Mutating a minibinder against a phage tail assembly protein

The starting design is a helical minibinder of 81 residues. It sits with its second and third helices and nearby loops against the target, a phage tail assembly protein from Rhodospirillales, or possibly one domain of it. All structures and binding effects here come from computation, not experiment.

Target sequence: MDQTVRLRQAVQAHGKEIETLVLREPTGEDITVCGYPMKFGDGEAQPEAKAISKYIARLADVPPSTVKQLSTADYNECLMVIMGFFMPPESLQQNQTMGSA

Starting design: SRELSREERDRLRAIVREGVEASGSKKHFGFRQILRYVSAGRPIRYRETFIRLLEFHARRTKSPALREAARRAVEELRRLQ

In silico complex, binder last:
């Protein structure tokens, strides 16, 4: 499902000022091009900024220059959307046995 | 997602700060991101994603303090409906 991010600070894309980004769900091709958006290890989770920036550009169909214009707050909104795409919904998580591994 | 009451925000902030302290220099992103939203007075728009992150932290950590902070934060986030 596509996710809309309303920008607190407008940015330039395709010669126009925009106030929203619409991020489509990623595909296998996006993963191949961008890599995974997170490093996991020993209970830690760290977003990979280079991959996240590539996902923003590809999923929202904006040039990399647009991503560079995003405020920290708007970038973090996009980051949270992308992380959500790579994690299952809470309802599916609630049906899983925690710690069974 | 709805705005947090002052009491809800203060409670969640305190719990999450304990998680940040227990994490130290480690990369337990869920605590730091929640703290960013709460400190800025922003709604918790990504509740399900935050819960999954915190549960992952709790499952894999060797720190009892971090595990407890994660459990409490998850409980608080689930209560916010």
């Amino acid at each position: 499902m596509d996710q809309t991010v309303r920008l607190r600070q407008a940015v330039q894309a395709h010669g126009k000022e925009i106030e929203t980004l619409v991020l489509r769900e990623p595909t296998g091709e996006d993963i191949t091009v961008c890599g995974y958006p997170m490093k996991f290890g020993d209970g830690e989770a760290q977003p990979e900024a280079k991959a996240i920036s590539k996902y923003i550009a590809r999923l929202a169909d904006v040039p990399p220059s647009t991503v560079k214009q995003l405020s920290t707050a708007d970038y973090n909104e996009c980051l949270m959307v992308i992380m959500g795409f790579f994690m299952p919904p809470e309802s599916l998580q609630q049906n899983q046995t925690m710690g069974s591994a | 997602s709805r705005e947090l009451s002052r009491e809800e925000r203060d409670r969640l902030r305190a719990i999450v700060r304990e998680g940040v302290e227990a994490s130290g220099s480690k990369k337990h992103f869920g605590f730091r991101q929640i703290l960013r939203y709460v400190s800025a007075g922003r709604p918790i728009r990504y509740r399900e994603t935050f819960i999954r992150l915190l549960e992952f932290h709790a499952r894999r950590t060797k720190s009892p303090a971090l595990r407890e902070a994660a459990r409490r934060a998850v409980e608080e986030l689930r209560r916010l409906q």

Binder residues Gln33, Tyr37, Tyr46, Thr49 and Phe50 gather around Met80 on a target helix. Nearby, target Glu77 accepts hydrogen bonds from those tyrosines and forms salt bridges with binder Arg42 and Arg45. Binder Phe56, His57 and residues 26 to 29 meet the target's strands and turn between Phe40 and Pro47. Each trial mutates the working design, meaning the best binder so far.

Trial 1 is Glu48→Arg in helix 3, where the glutamate lies near the like charge of target Glu90. Predicted binding is much weaker. The arginine finds no steady partner, so the salt bridge one might expect does not form. The contacts do not explain the size of the loss.

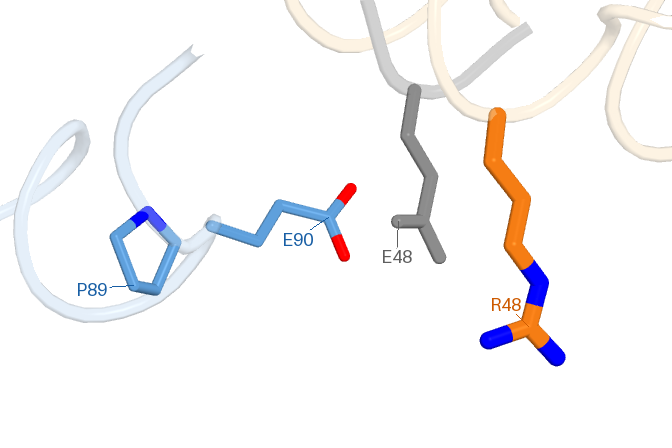
Glu48→Arg near target Pro89 and Glu90, with the old side chain gray, the new one orange and target residues blue. Throughout, dashed lines are the polar contacts of just the one model drawn; the text counts only contacts that most of the models share.

Trial 2 is Lys26→Glu + Glu48→Tyr. The loop lysine rests against target Glu44, and the glutamate is near target Glu90. The pair is predicted to be very harmful, and the binder cannot be placed reliably. A new negative charge beside target Glu44 may contribute, but the two effects cannot be separated.

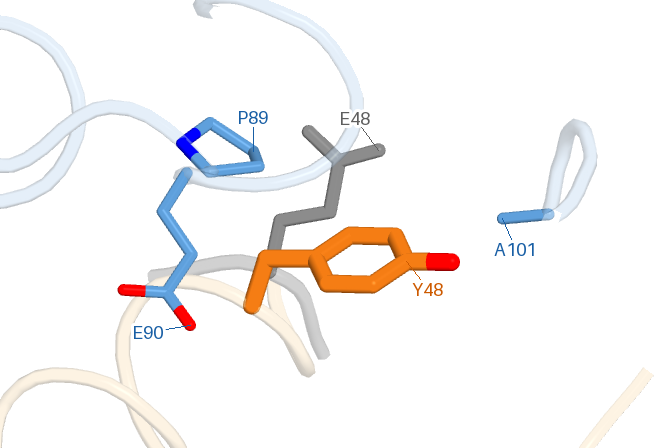
Glu48→Tyr with target Pro89, Glu90 and Ala101.

Trial 3, Glu48→Lys + Phe50→Leu, changes the same glutamate and a ring that touches target Met80. It is predicted to be strongly deleterious, leaving no dependable binding geometry. Every replacement of binder Glu48 has fared badly, hinting that the glutamate is useful, though only arginine was tested alone.

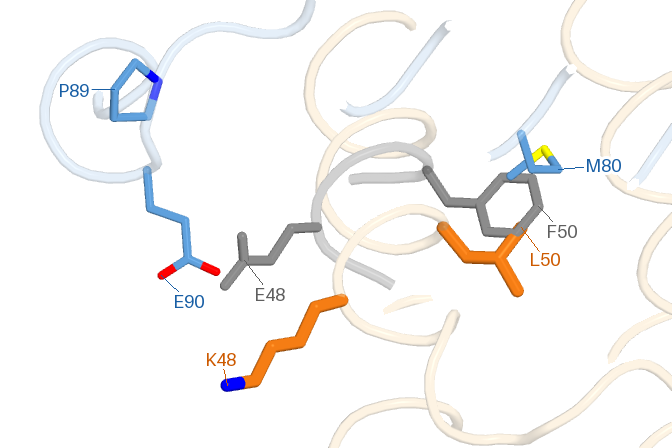
Glu48→Lys + Phe50→Leu with target Met80, Pro89 and Glu90.

Trial 4 is Leu53→Val, at a helix 3 position lying against target Met83 and Met87. Predicted binding is far weaker, and the binder's placement becomes uncertain. Valine is shorter and less suited to a helix, so it may both fall short of the methionines and unsettle the backbone.

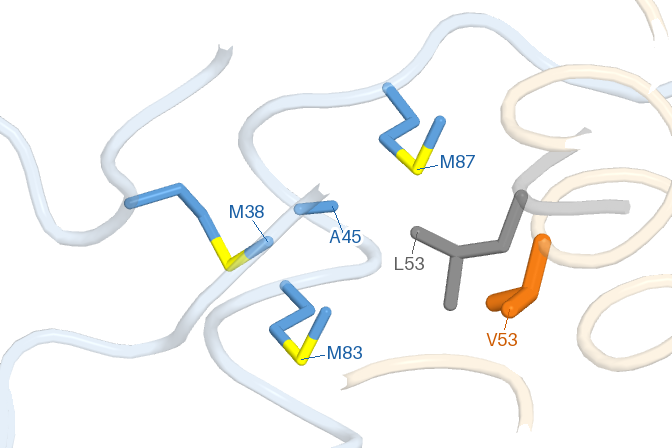
Leu53→Val, laid onto the working design's pose, with target Met38, Ala45, Met83 and Met87.

Trial 5 is His57→Gln in helix 3, where the histidine hydrogen-bonds to the backbone of target Gly43. The mutation is predicted to be harmful. Glutamine touches that glycine without the bond, and binder Lys26 leaves target Glu44. Losing the hydrogen bond is a plausible cost in this design.

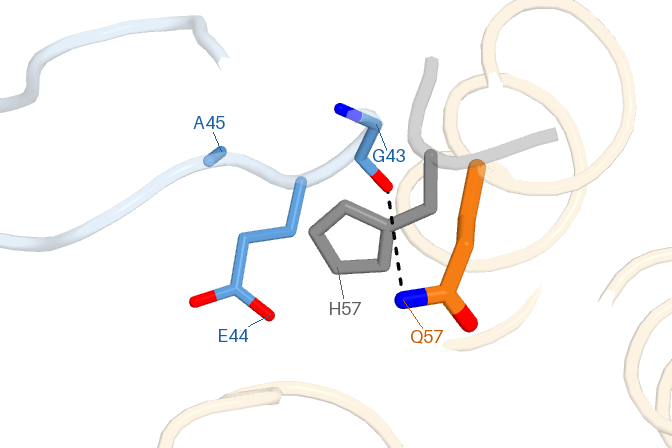
His57→Gln with target Gly43, Glu44 and Ala45.

Trial 6, Glu55→Asp, shortens a helix 3 residue that has no lasting contact with the target. Predicted binding is weaker. The aspartate grazes target Gln93, while binder Lys26 and Arg60 lose touch with target Glu44 and Gly43, respectively. Aspartate's lower helix propensity may disturb the interface indirectly.

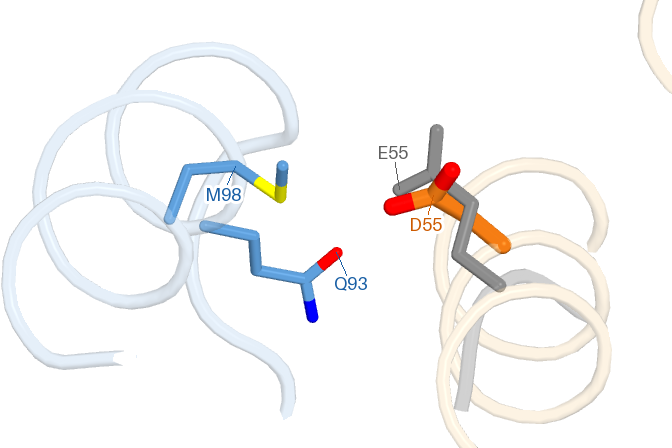
Glu55→Asp with target Gln93 and Met98.

Trial 7 is Tyr37→Asn in helix 2. The tyrosine hydrogen-bonds to target Glu77 and lies against both it and Met80. The change is predicted to be highly deleterious. Asparagine makes no steady contact and binder Arg42 loses its salt bridge, although binder His57 gains contact with target Ala45. The small amide probably lacks the reach of the ring and its hydroxyl.

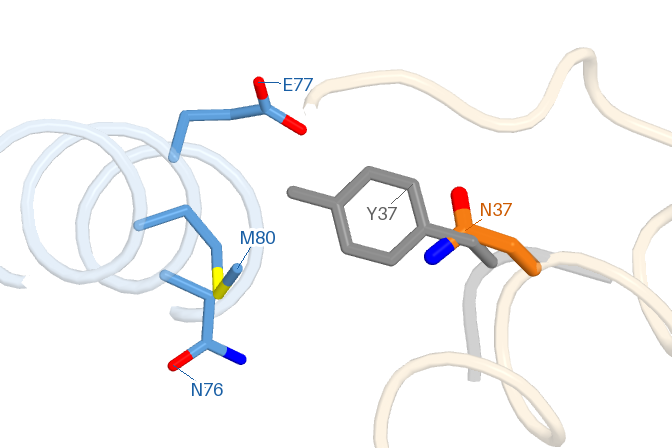
Tyr37→Asn with target Asn76, Glu77 and Met80.

Trial 8 is Arg36→Ile + Phe56→Ser. The helix 2 arginine touches target Asn76, and the helix 3 phenylalanine covers target Phe40 and Gly43. Predicted binding is much weaker, with no trustworthy arrangement of the complex. Lost aromatic packing is a reasonable suspect, but either mutation could be responsible.

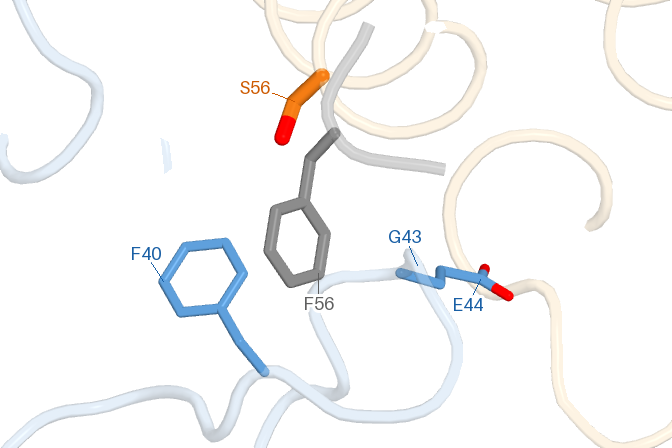
Phe56→Ser with target Phe40, Gly43 and Glu44.

Trial 9, Phe50→Leu + Arg59→Phe, alters helix 3 residues that touch target Met80 and Met98, respectively. It is predicted to be very harmful, and how the chains meet is left unclear. Both variants with Phe50→Leu have done poorly, which suggests that the ring matters without isolating it.

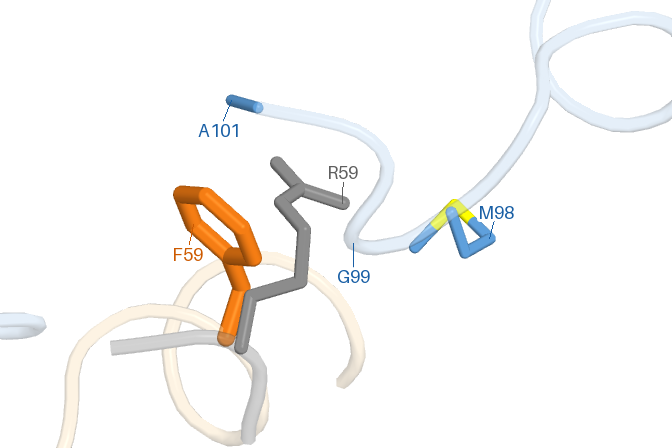
Arg59→Phe, laid onto the working design's pose, with target Met98, Gly99 and Ala101.

Trial 11 and trial 10 each start from the still unchanged starting design. Trial 10 is Lys27→Leu + Phe56→His. The loop lysine touches target Glu44 and Gln46 and shares a backbone hydrogen bond with Ala45, while the phenylalanine meets target Phe40 and Gly43. The pair is predicted to be deleterious. Leucine only brushes target Glu44, and histidine keeps just Phe40. Binder His28 gains a hydrogen bond to target Gly43 and binder His57 settles against it, apparently without making up the loss.

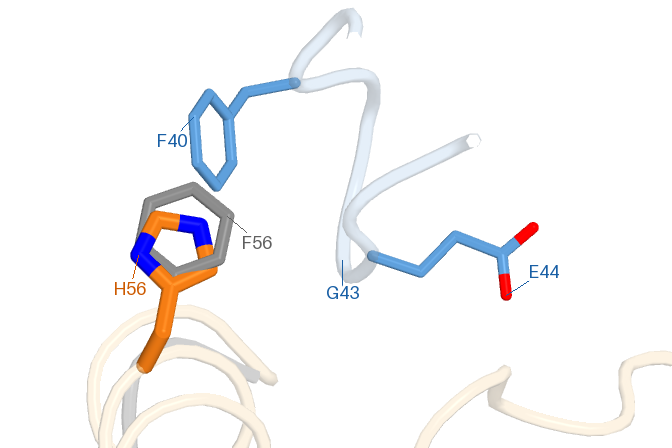
Phe56→His with target Phe40, Gly43 and Glu44.

Trial 11 is Gln33→Arg in helix 2, where the glutamine leans on target Met80. Predicted binding is far weaker, and no reliable pose emerges. A long, charged side chain probably fits poorly at the edge of this hydrophobic patch.

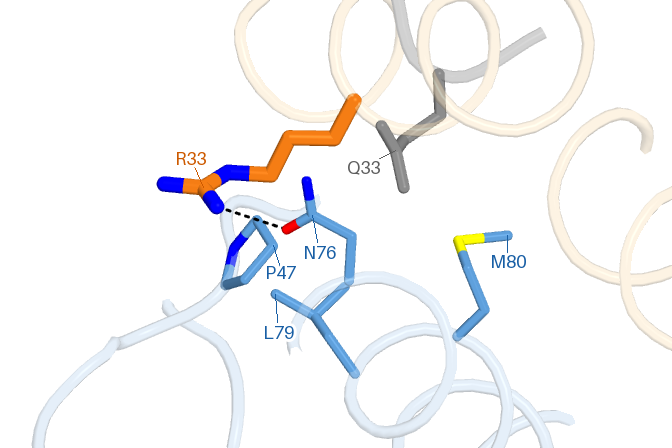
Gln33→Arg with target Pro47, Asn76, Leu79 and Met80.

Trial 12, Arg42→Glu, reverses a loop charge that pairs with target Glu77 but also lies near target Arg8. It is predicted to be beneficial and enters the working design. The glutamate forms a salt bridge with Arg8, and turning that repulsion into attraction likely outweighs the lost pairing. Elsewhere, binder Lys27 gains a backbone hydrogen bond to target Glu44, binder Arg45 nears target Arg8, and binder Tyr37 stops packing against target Glu77.

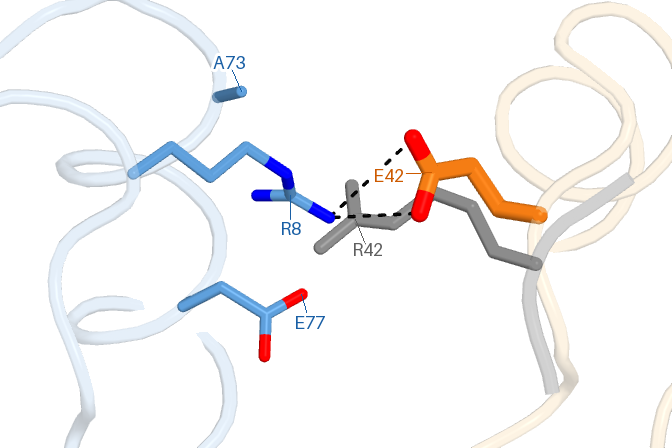
Arg42→Glu with target Arg8, Ala73 and Glu77.

Trial 13 is His28→Gly + Gln33→Met. The loop histidine touches target Glu44, and the glutamine touches target Met80. Predicted binding is stronger, and both mutations are kept. Methionine lies across target Asn76 and Met80, and binder Phe29 also reaches Met80. The backbones of binder Gly28 and Phe29 now hydrogen-bond to target Glu44, while binder Lys27 gives up its backbone bonds and Lys26 its contact. Glycine may let the loop resettle, and methionine may suit the nonpolar patch as arginine did not, but neither can be credited alone.

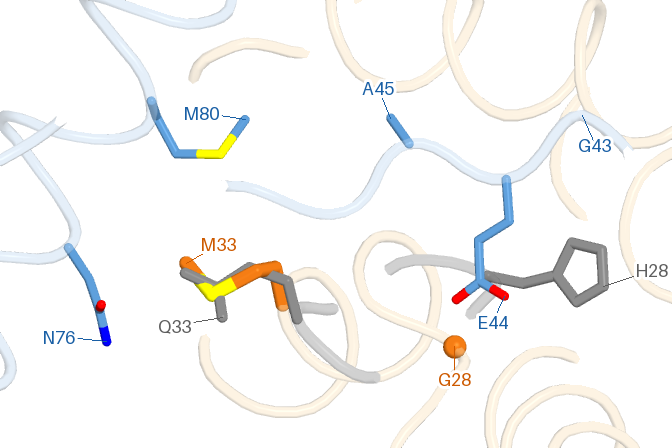
His28→Gly + Gln33→Met with target Gly43, Glu44, Ala45, Asn76 and Met80.

Trial 14 is Arg52→Tyr in helix 3. In the working design, this arginine runs along target Met87, Pro88, Pro89 and Glu90. The mutation is predicted to be very harmful. Tyrosine retains only Met87 and Pro88, and binder Thr49 loses target Met83 and Gly84, though binder Lys27 gains a salt bridge with target Asp42. A rigid ring seems unable to follow this stretch as flexible arginine does.

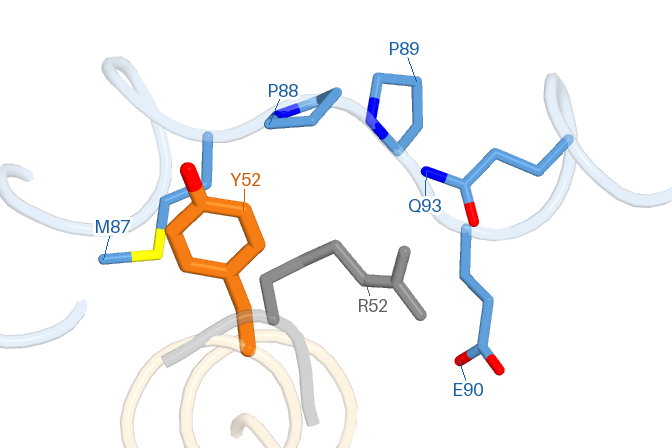
Arg52→Tyr with target Met87, Pro88, Pro89, Glu90 and Gln93.

Trial 15 is His57→Leu, with the histidine now resting against target Gly43 and Glu44. It is predicted to be neutral and is not kept. Leucine touches the same residues, while target Glu44 trades its bond to binder Phe29 for contact with binder Lys27. With the histidine's earlier hydrogen bond already absent, simple packing may be enough here.

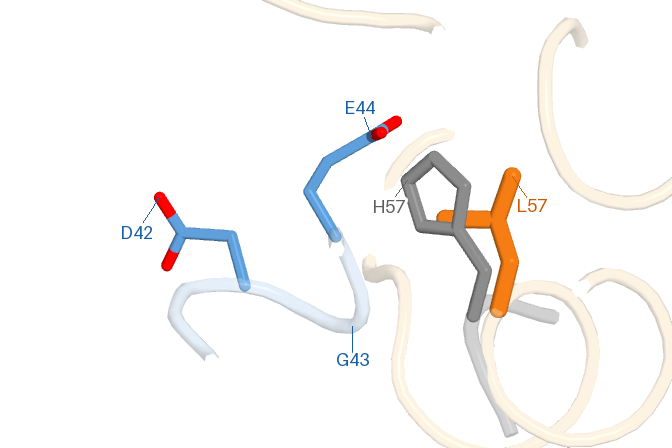
His57→Leu with target Asp42, Gly43 and Glu44.

Trial 16 is Ile44→Leu + His57→Gln. The loop isoleucine has no steady target contact, and the histidine touches target Gly43 and Glu44. The pair is predicted to be helpful and is carried forward. Neither position changes partners, but binder Tyr37, Arg45 and Thr61 gain packing against target Met80, Glu77 and Asp42, respectively, and Arg45 is no longer close to target Arg8. Binder Phe29 loses target Met80, and binder Thr49 loses target Gly84. The benefit therefore looks indirect. Unlike in trial 5, glutamine displaces no hydrogen bond, but its contribution cannot be separated from the leucine's.

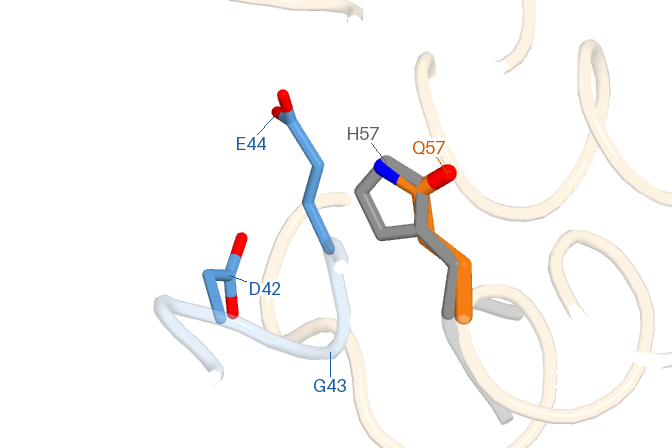
His57→Gln with target Asp42, Gly43 and Glu44.

The best design overall carries His28→Gly + Gln33→Met + Arg42→Glu + Ile44→Leu + His57→Gln. Its predicted binding is far stronger than the starting design's, and its interface is modelled with confidence.

Final design: SRELSREERDRLRAIVREGVEASGSKKGFGFRMILRYVSAGEPLRYRETFIRLLEFQARRTKSPALREAARRAVEELRRLQ

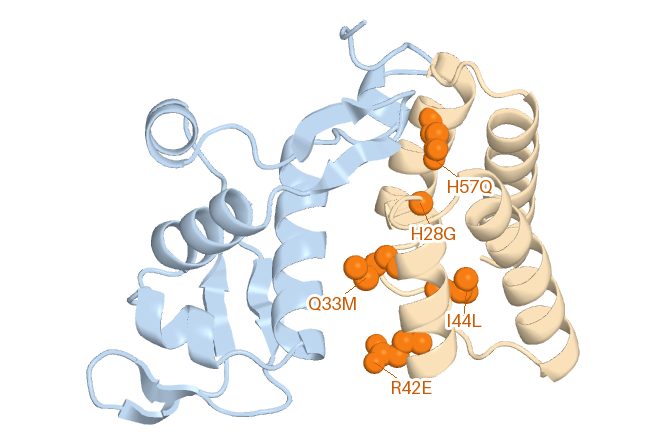
The final complex, with the target pale blue, the binder pale orange and side chains that differ from the start as orange spheres.

The predictions favor a binder that covers the target's methionines with substantial nonpolar surface. Binder Met33, Tyr37, Tyr46, Thr49 and Phe50 surround target Met80, while binder Leu53 and the long, flexible Arg52 meet target Met87. Around this patch they favor complementary polar groups: the tyrosine hydroxyls and binder Arg45 for target Glu77, and an acid at binder position 42 for target Arg8. At the target's strands and turn, the favored design offers an aromatic Phe56 to target Phe40, backbone hydrogen bonds from positions 28 and 29 to target Glu44, and hydrogen bonds from Thr61 and the Lys62 backbone to target Asp42. What suits binder position 57 appears to depend on its surroundings.

The predictions argue against shortening binder Tyr37, Leu53 or Glu55, placing arginine at position 33, or placing tyrosine at position 52. They also favor keeping binder Glu48 despite its like-charged neighbor: of the charge reversals tested alone, only the one that forms a new salt bridge is predicted to help.